The starting design was an 89-residue helical minibinder that laid its third and fourth helices against a DUF1508 domain-containing protein from Stenotrophomonas maltophilia.

Target: MYFEVYRTSGWMGFVPFGKKWRWRLKSIDGTTLMQSNETFDDRSGCLSMITLLQSNRCHVVDADAGRVMRREGTEWVDAGNAESLLTASR

Starting design: DGPFKRAVEKALKKVPELPEDKRKKLLKVAKKADKTKDPVMQRAKKILLQFPSVAAKKKSPKKKAEVIGVFSDFIDNLDDYLKYLAANQ

Predicted complex (target, then binder):
């Protein structure tokens, strides 16, 4: 089980609104278990939300960059290639 | 009791697997939210009700347990979540 943060297009009706961020919770088999109800203006807001949803239960992946994110103190750091790490941890 | 606490009680019936201490904590927060009329609580209400609904729909006991585990963690962090929402209105 892991969280993903990813970019999505913002829409206001039929008009493109710009880029936003969302999170989703995924099972290890790739199934989406749950998605955020709201969007975030930047990645850091999305990651801050994930910190509040779980302490350190599961990996967090930036699906847009393909990178694992790790919480170190009050910061999020890049912790390596997501494809390699998730495949190895199976 | 207020409308948020009643909504939470109804949602918690869908997930009897959630530990009693987590139930009590969530209900306490919901009761406080009904008293304060904080508009931030409407945002929190959506996600708090989403977890039990999603968990109840899972066919796989393993996937259901995964969602409930995250919900339990979220309940533990709920005061900090509410502070975050208030700071980022």
């Amino acid at each position: 089980m892991y969280f993903e943060v990813y970019r999505t297009s913002g829409w206001m009706g039929f008009v493109p609104f710009g880029k936003k961020w969302r999170w989703r919770l995924k099972s290890i088999d790739g199934t989406t278990l749950m998605q955020s109800n709201e969007t975030f203006d930047d990645r850091s807001g999305c990651l801050s939300m994930i910190t509040l949803l779980q302490s350190n239960r599961c990996h967090v992946v930036d699906a847009d960059a393909g990178r694992v994110m790790r919480r170190e103190g009050t910061e999020w750091v890049d912790a390596g290639n997501a494809e390699s790490l998730l495949t190895a941890s199976r | 009791d207020g409308p948020f606490k009643r909504a939470v009680e109804k949602a918690l019936k869908k997930v009897p697997e959630l530990p009693e201490d987590k139930r009590k904590k969530l209900l306490k927060v919901a009761k406080k939210a009904d008293k304060t009329k904080d508009p931030v609580m409407q945002r929190a209400k959506k996600i708090l009700l989403q977890f039990p609904s999603v968990a109840a729909k899972k066919k796989s006991p393993k996937k259901k347990a995964e969602v409930i585990g995250v919900f339990s963690d979220f309940i533990d962090n709920l005061d900090d979540y509410l502070k975050y929402l208030a700071a980022n209105q």

The binder's helix 3 crossed the target's strand residues W23 and M34 and formed a salt bridge with E38. Helix 4 ran from the target's L33, past M1, F3 and L25, to the helical L52 and L53. All structures and binding outcomes here were computed, and none was measured. Changes always refer to the binder, and the reference is the best design up to that point.

## Mutant 1

R43K+K63D+D73E altered the binder's salt bridges to target E38, D29 and R57, respectively. Computed binding went up, and this became the reference. K43 kept its bridge and added contacts with target F40 and the T39 backbone, E73 still paired with R57, and D63 touched only L33. The extra anchoring at 43 may have helped, though no change was isolated.

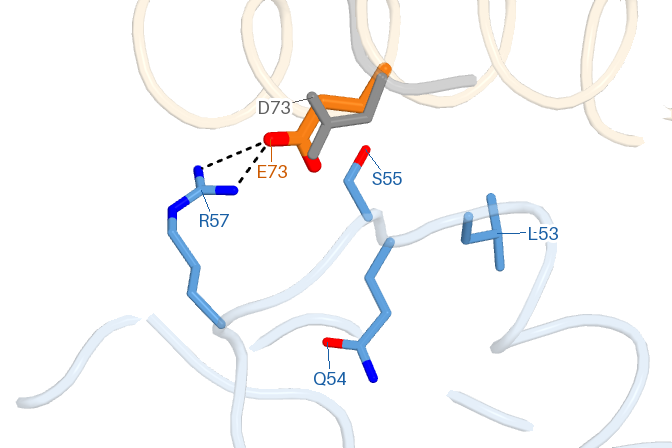
D73E beside target Q54 and R57, with the old side chain gray, the new one orange and target residues blue. Only one of the repeated predictions is pictured each time, with dashes for its possible hydrogen bonds; the text follows the consensus of the predictions, so the two can differ.

## Mutant 2

In K46L+D63P+E73D+F74H, the outgoing residues had touched target E38, L33, R57 and the M49/L52/L53 patch, in that order. Predicted affinity was far lower, and no reliable pose emerged. Proline may have disturbed helix 4, and histidine is a polar substitute on a greasy patch.

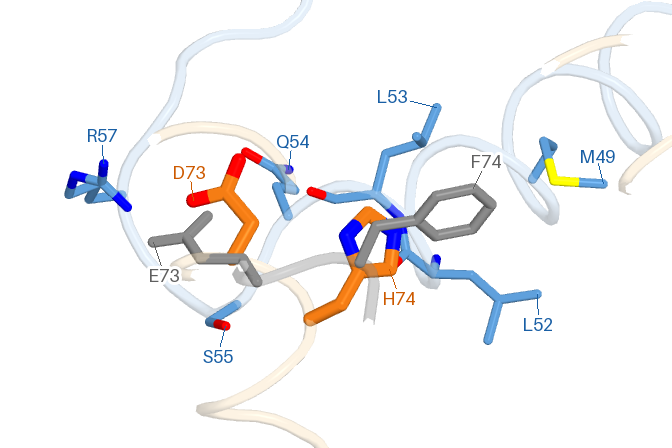
F74H and E73D, laid onto the earlier pose, near target M49, L52, L53 and R57.

## Mutant 3

K43M+K46F+I47M+N77F replaced three helix 3 residues around target E38, plus an asparagine hydrogen-bonded to the target's L52 backbone. The result was a large predicted loss, with no trustworthy placement. Stripping both lysines from beside an acid, along with a backbone hydrogen bond, probably cost more than hydrophobic bulk could repay.

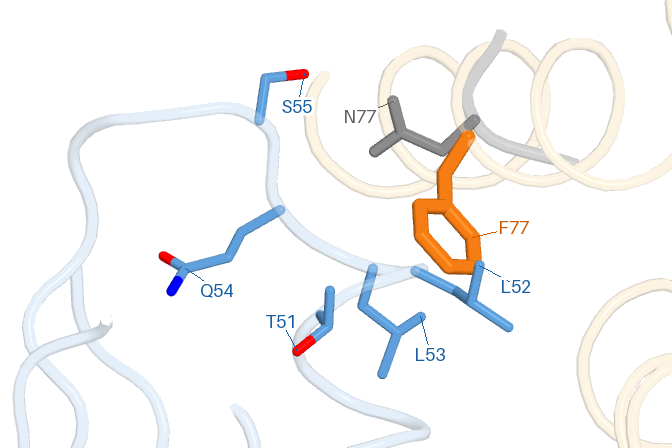
N77F, laid onto the earlier pose, near target L52 and L53.

## Mutant 4

A44F+K46H+D63Y+F74Y changed residues resting on target M49, E38, L33 and the M49/L52/L53 patch, respectively. It was inferior by the score. Y63 hydrogen-bonded to target D29 and T31, but H46 left E38, F44 moved to L52 and Y74 lost M49. The additions apparently could not offset those departures.

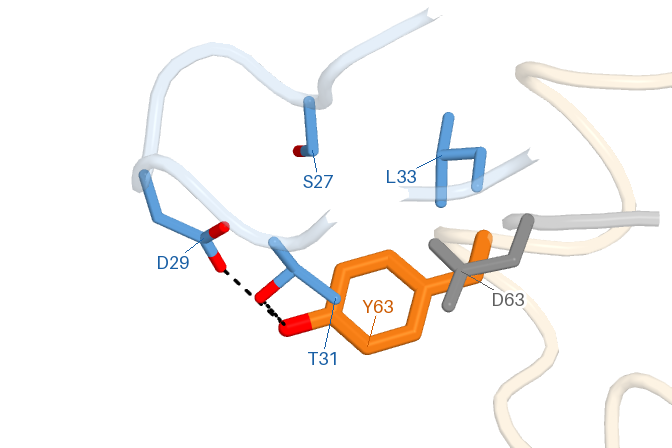
D63Y with target S27, D29, T31 and L33.

## Mutant 5

A44L+V54A+E73S+Y81R involved binder contacts with target M49, M34, R57 and L52, in turn. Computed binding went down. L44 reached both M49 and L52 and A54 stayed on M34, but S73 lost the salt bridge and R81 only grazed L52. The binder's K43 also let go of target E38, so weaker charge pairing may have contributed.

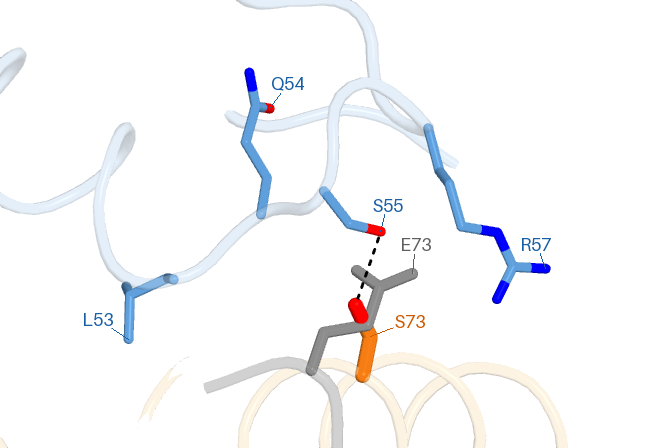
E73S near target Q54, S55 and R57.

## Mutant 6

K43Y+D63G+Y81K replaced the lysine paired with target E38, the aspartate on L33 and the tyrosine on L52. By the model, it was much less likely to bind. The pose shifted, with Y43 hydrogen-bonding to target W23, K81 still on L52 and G63 making no lasting contact. The lost charge pair and a flexible glycine in a helix are plausible causes.

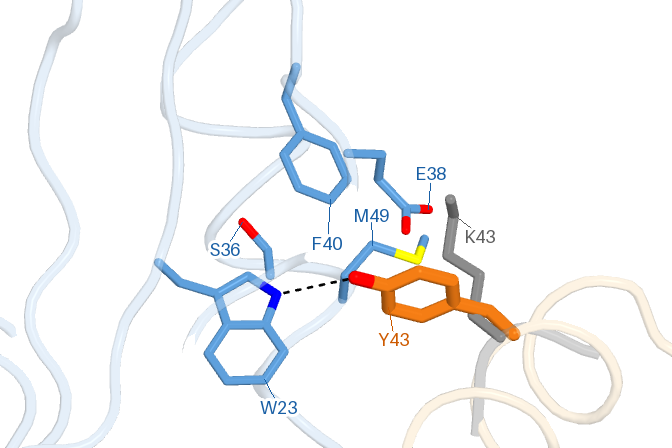
K43Y near target W23, E38, F40 and M49, with the old binder laid onto the new pose.

## Mutant 7

In I47V+E73D+N77W, the isoleucine had lain on target W23, E38 and M49, the glutamate had paired with R57, and the asparagine had bonded to the L52 backbone. Predicted affinity fell sharply, and the binder could not be placed with confidence. The starting design had accommodated D73, so I would suspect the bulky tryptophan first.

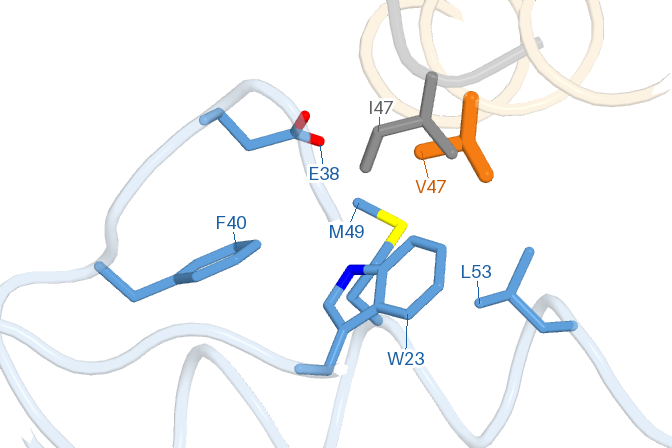
I47V with target W23, E38 and M49.

## Mutant 8

D21N+K46F+E73S combined a helix 2 position outside the interface with residues touching target E38 and R57. A large predicted loss followed. In a shifted pose, F46 lay on target N37, S73 hydrogen-bonded to R57, and K43 lost its hold on E38. Giving up both salt bridges may explain it.

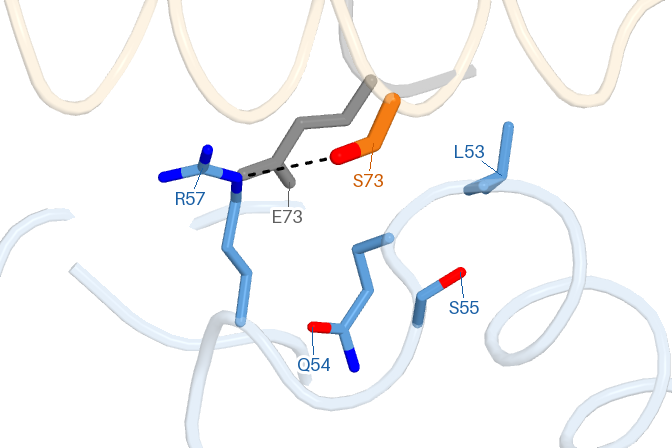
E73S beside target Q54 and R57.

## Mutant 9

F51W+V54F+F74W enlarged three central residues, which between them covered target M34, M49, L52 and L53. This was far inferior by the score and gave no dependable pose. The middle of the interface probably lacked room for all that bulk at once.

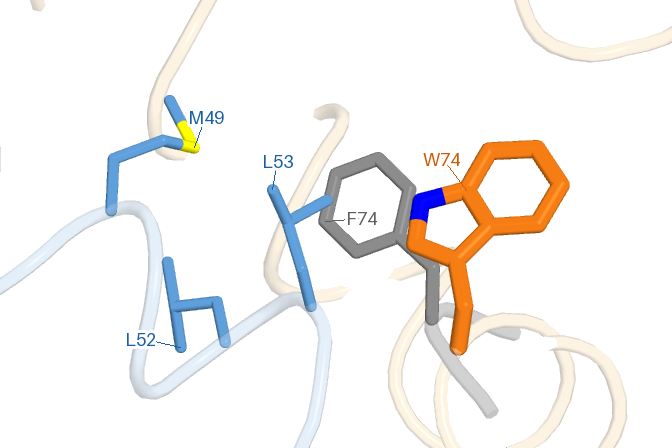
F74W against target M49, L52 and L53.

## Mutant 10

Next came Q50L+K58I+V70L+L78I. Q50 had rested on target M34, and it and K58 had hydrogen-bonded to the backbone between L33 and N37. V70 had touched target M1 and L25, while L78 brushed L52. Predicted affinity was higher, making this the reference.

L70 now reached target F3 and R57 too, and I78 settled on L52. L50 and I58 lay on target M34 and L33 without the hydrogen bonds, and the binder's K46 gained a bridge to E38. Closer aliphatic packing likely outweighed the lost bonds.

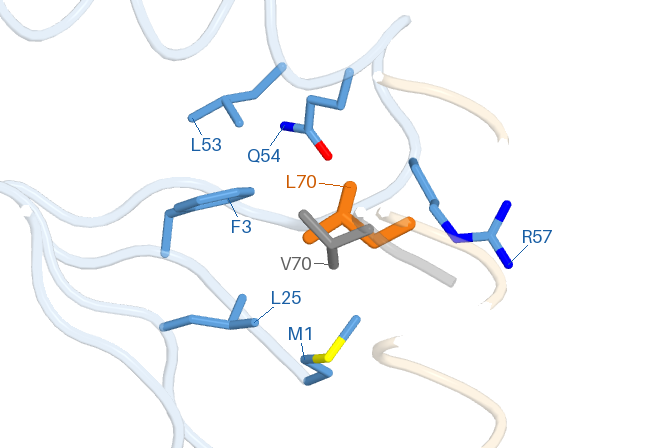
V70L among target M1, F3, L25 and R57.

## Mutant 11

L50M+D63E+E66L+F74L altered contacts with target M34, S27, M1 and L52/L53, respectively. Computed binding dropped steeply. Each new residue kept its partners, but the binder's F51 lost target L53, I78 lost L52 and K43 lost its bridge to E38. A smaller residue at 74 may have loosened the neighboring packing.

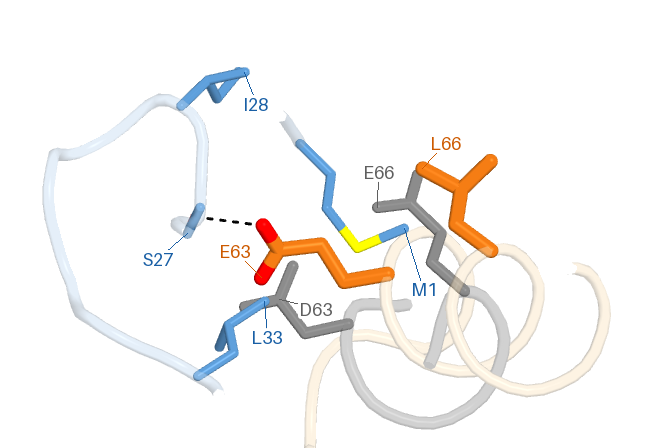
D63E and E66L near target M1 and S27.

## Mutant 12

In K5L+E66L+V67F+N77D, K5 had been away from the target, E66 had touched its M1, V67 had skimmed M1, L25 and L33, and N77 had bonded to the L52 backbone. The model made binding much less likely. F67 gained target L25 and M34 and L66 stayed on M1, but D77 lost the hydrogen bond. Aspartate normally cannot donate one to a backbone carbonyl, which may be the reason.

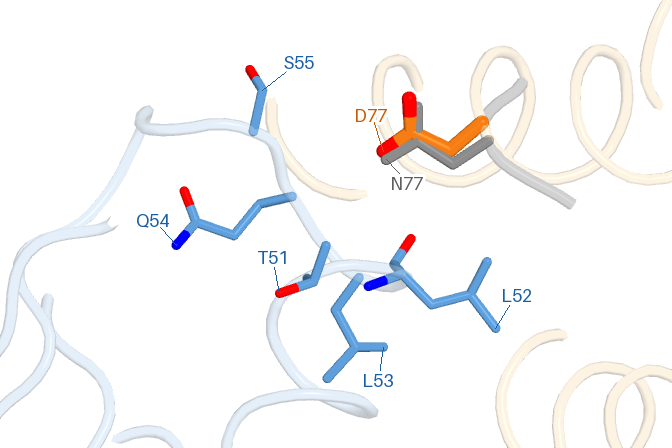
N77D near target T51, L52 and L53.

## Mutant 13

K5L+I47T+E66D+V67M revisited the noncontacting K5, E66 on target M1 and the loosely engaged V67, and also changed the isoleucine on target W23 and M49. This brought a predicted gain and a new reference. M67 spanned target L25, L33 and M34, while T47 and D66 kept their partners and L5 remained uninvolved. Flexible methionine plausibly filled spare space, and the gain came even though E73's bridge to target R57 disappeared.

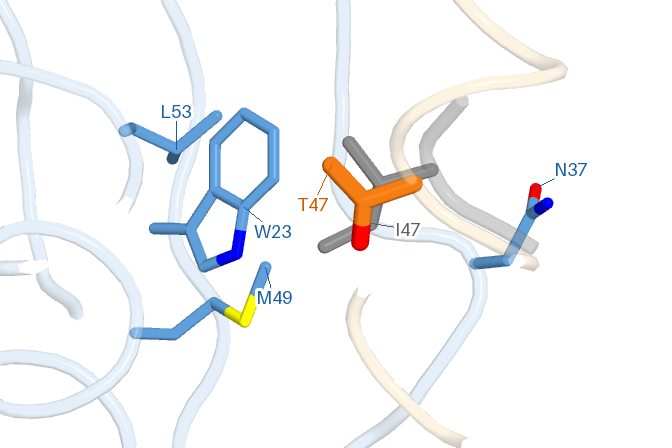
I47T against target W23 and M49.

## Mutant 14

D21N+K46Q+D63N+I78L changed a distant aspartate, the lysine bridging to target E38, the aspartate bonded to S27 and the isoleucine on L52. Predicted affinity was lower. L78 held on to L52, but Q46 and N63 made only glancing contact, suggesting that the neutral amides replaced those charged groups poorly.

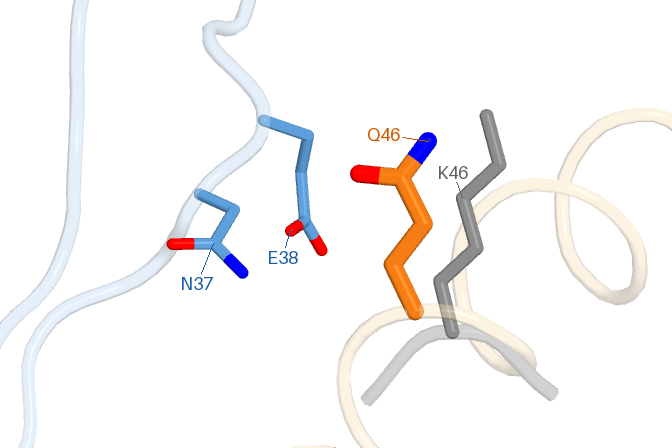
K46Q near target N37 and E38.

## Mutant 15

For V40Y+K43T+V54Y+D66F, the binder's V40 had grazed target L52 and K43 had grazed E38, F40 and M49, while V54 sat on M34 and D66 on M1. Computed binding went down heavily. All four replacements made further contacts, including a bond from Y40 to the target's S48 backbone. However, L50 lost target M34, T47 lost M49 and D63 lost its S27 bond, so the new rings may have pried existing contacts apart.

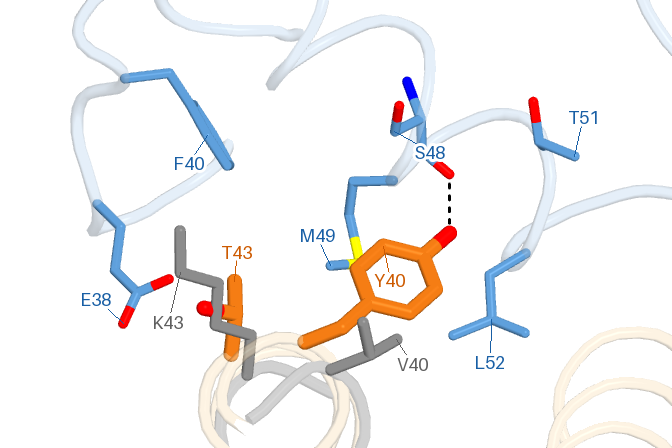
K43T and V40Y near target E38, F40, S48, M49 and L52.

## Mutant 16

K43P+L50E+F51E+V54K replaced the lysine skirting target E38 and three hydrophobic residues clustered on M34. It scored as far inferior. E50 and K54 found hydrogen bonds to target N37 and the Q35 backbone, but E51 lost L53 and K46 left E38. Charges over a hydrophobic patch were probably costly, as was proline in a helix.

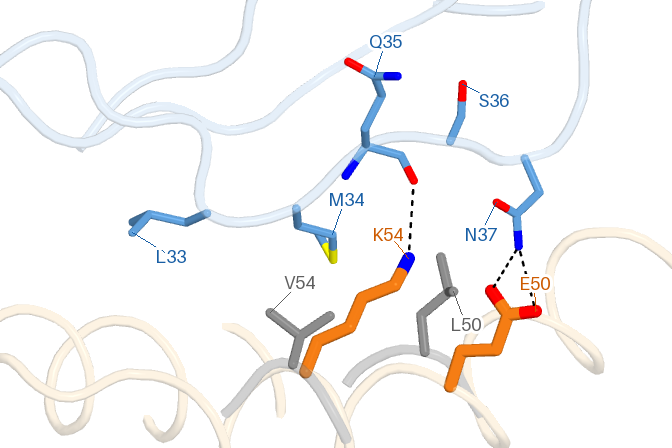
L50E and V54K near target M34, Q35 and N37.

## Mutant 17

In K43Q+D66R+F74L+I78L, the old residues had lain near target E38, on M1, across M49/L52/L53 and on L52, respectively. The predicted loss was large. Q43 touched E38 and M49 and L78 kept L52, but R66 scarcely met M1, L74 retained only L53, and K46 lost its salt bridge. Leucine seemed to cover the patch less well than phenylalanine.

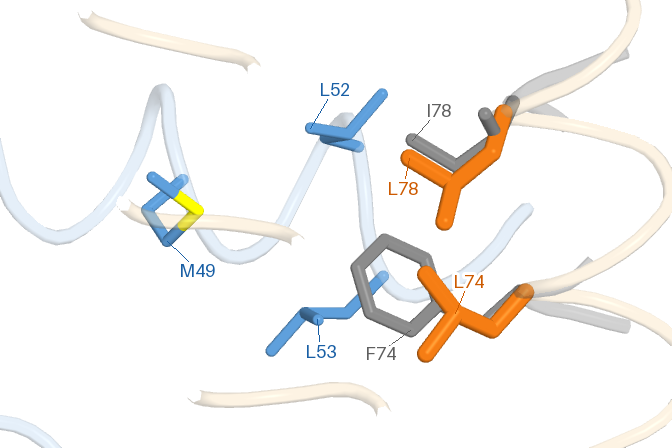
F74L and I78L against target M49, L52 and L53.

## Mutant 18

K43S+D63E+I78K+Y81M changed the lysine near target E38, the aspartate at S27 and L33, and two residues on L52. Predicted affinity was much lower. The pose moved, and although E63 bonded to target S27 and the I28 backbone, S43 and K78 lost contact and M81 only brushed L52. Uncovering that leucine probably hurt.

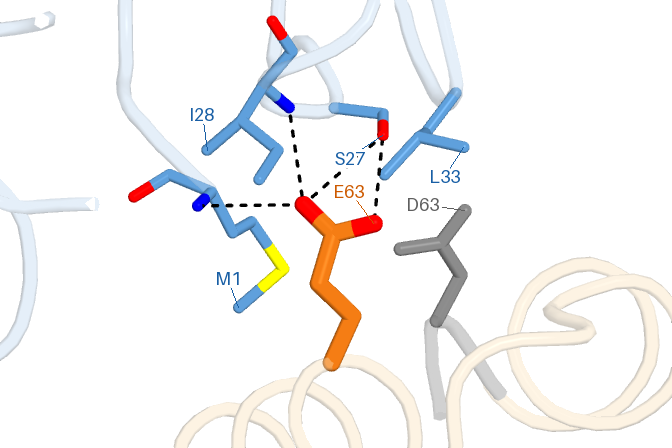
D63E beside target S27 and I28.

## What the predictions favored

Mutant 13 was the best overall, with a confidently modelled interface and computed binding far above the start. It carried K5L+R43K+I47T+Q50L+K58I+K63D+E66D+V67M+V70L+D73E+L78I.

Final design: DGPFLRAVEKALKKVPELPEDKRKKLLKVAKKADKTKDPVMQKAKKTLLLFPSVAAKIKSPKDKADMIGLFSEFIDNIDDYLKYLAANQ

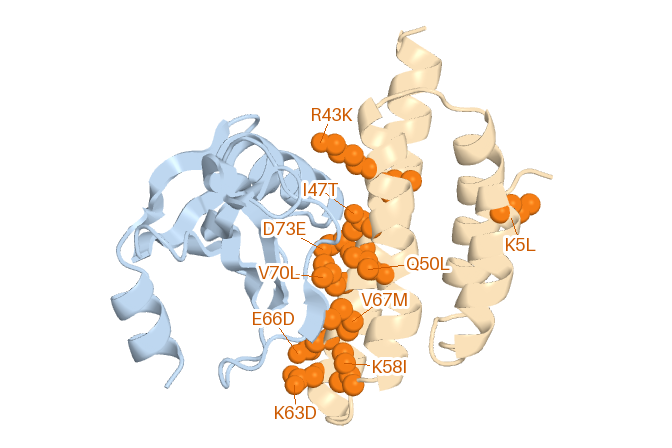
The final complex, with the target pale blue, the binder pale orange and side chains that differ from the start as orange spheres.

Changes always came in groups, so individual preferences remain inferences. The predictions favored a close hydrophobic fit: binder L50, F51 and V54 around target M34, M67 and L70 over the surface around L25, F74 across M49, L52 and L53, and I78 and Y81 on L52. A β-branched threonine at binder position 47 sufficed against target W23.

Around that core, they favored lysines at binder positions 43 and 46 near target E38, D63 at S27, E73 beside R57, and N77 as a hydrogen-bond partner for the L52 backbone. They disfavored combinations that put charges on the hydrophobic patches, added several large rings, placed proline or glycine in the binding helices, or replaced the binder's F74 or N77.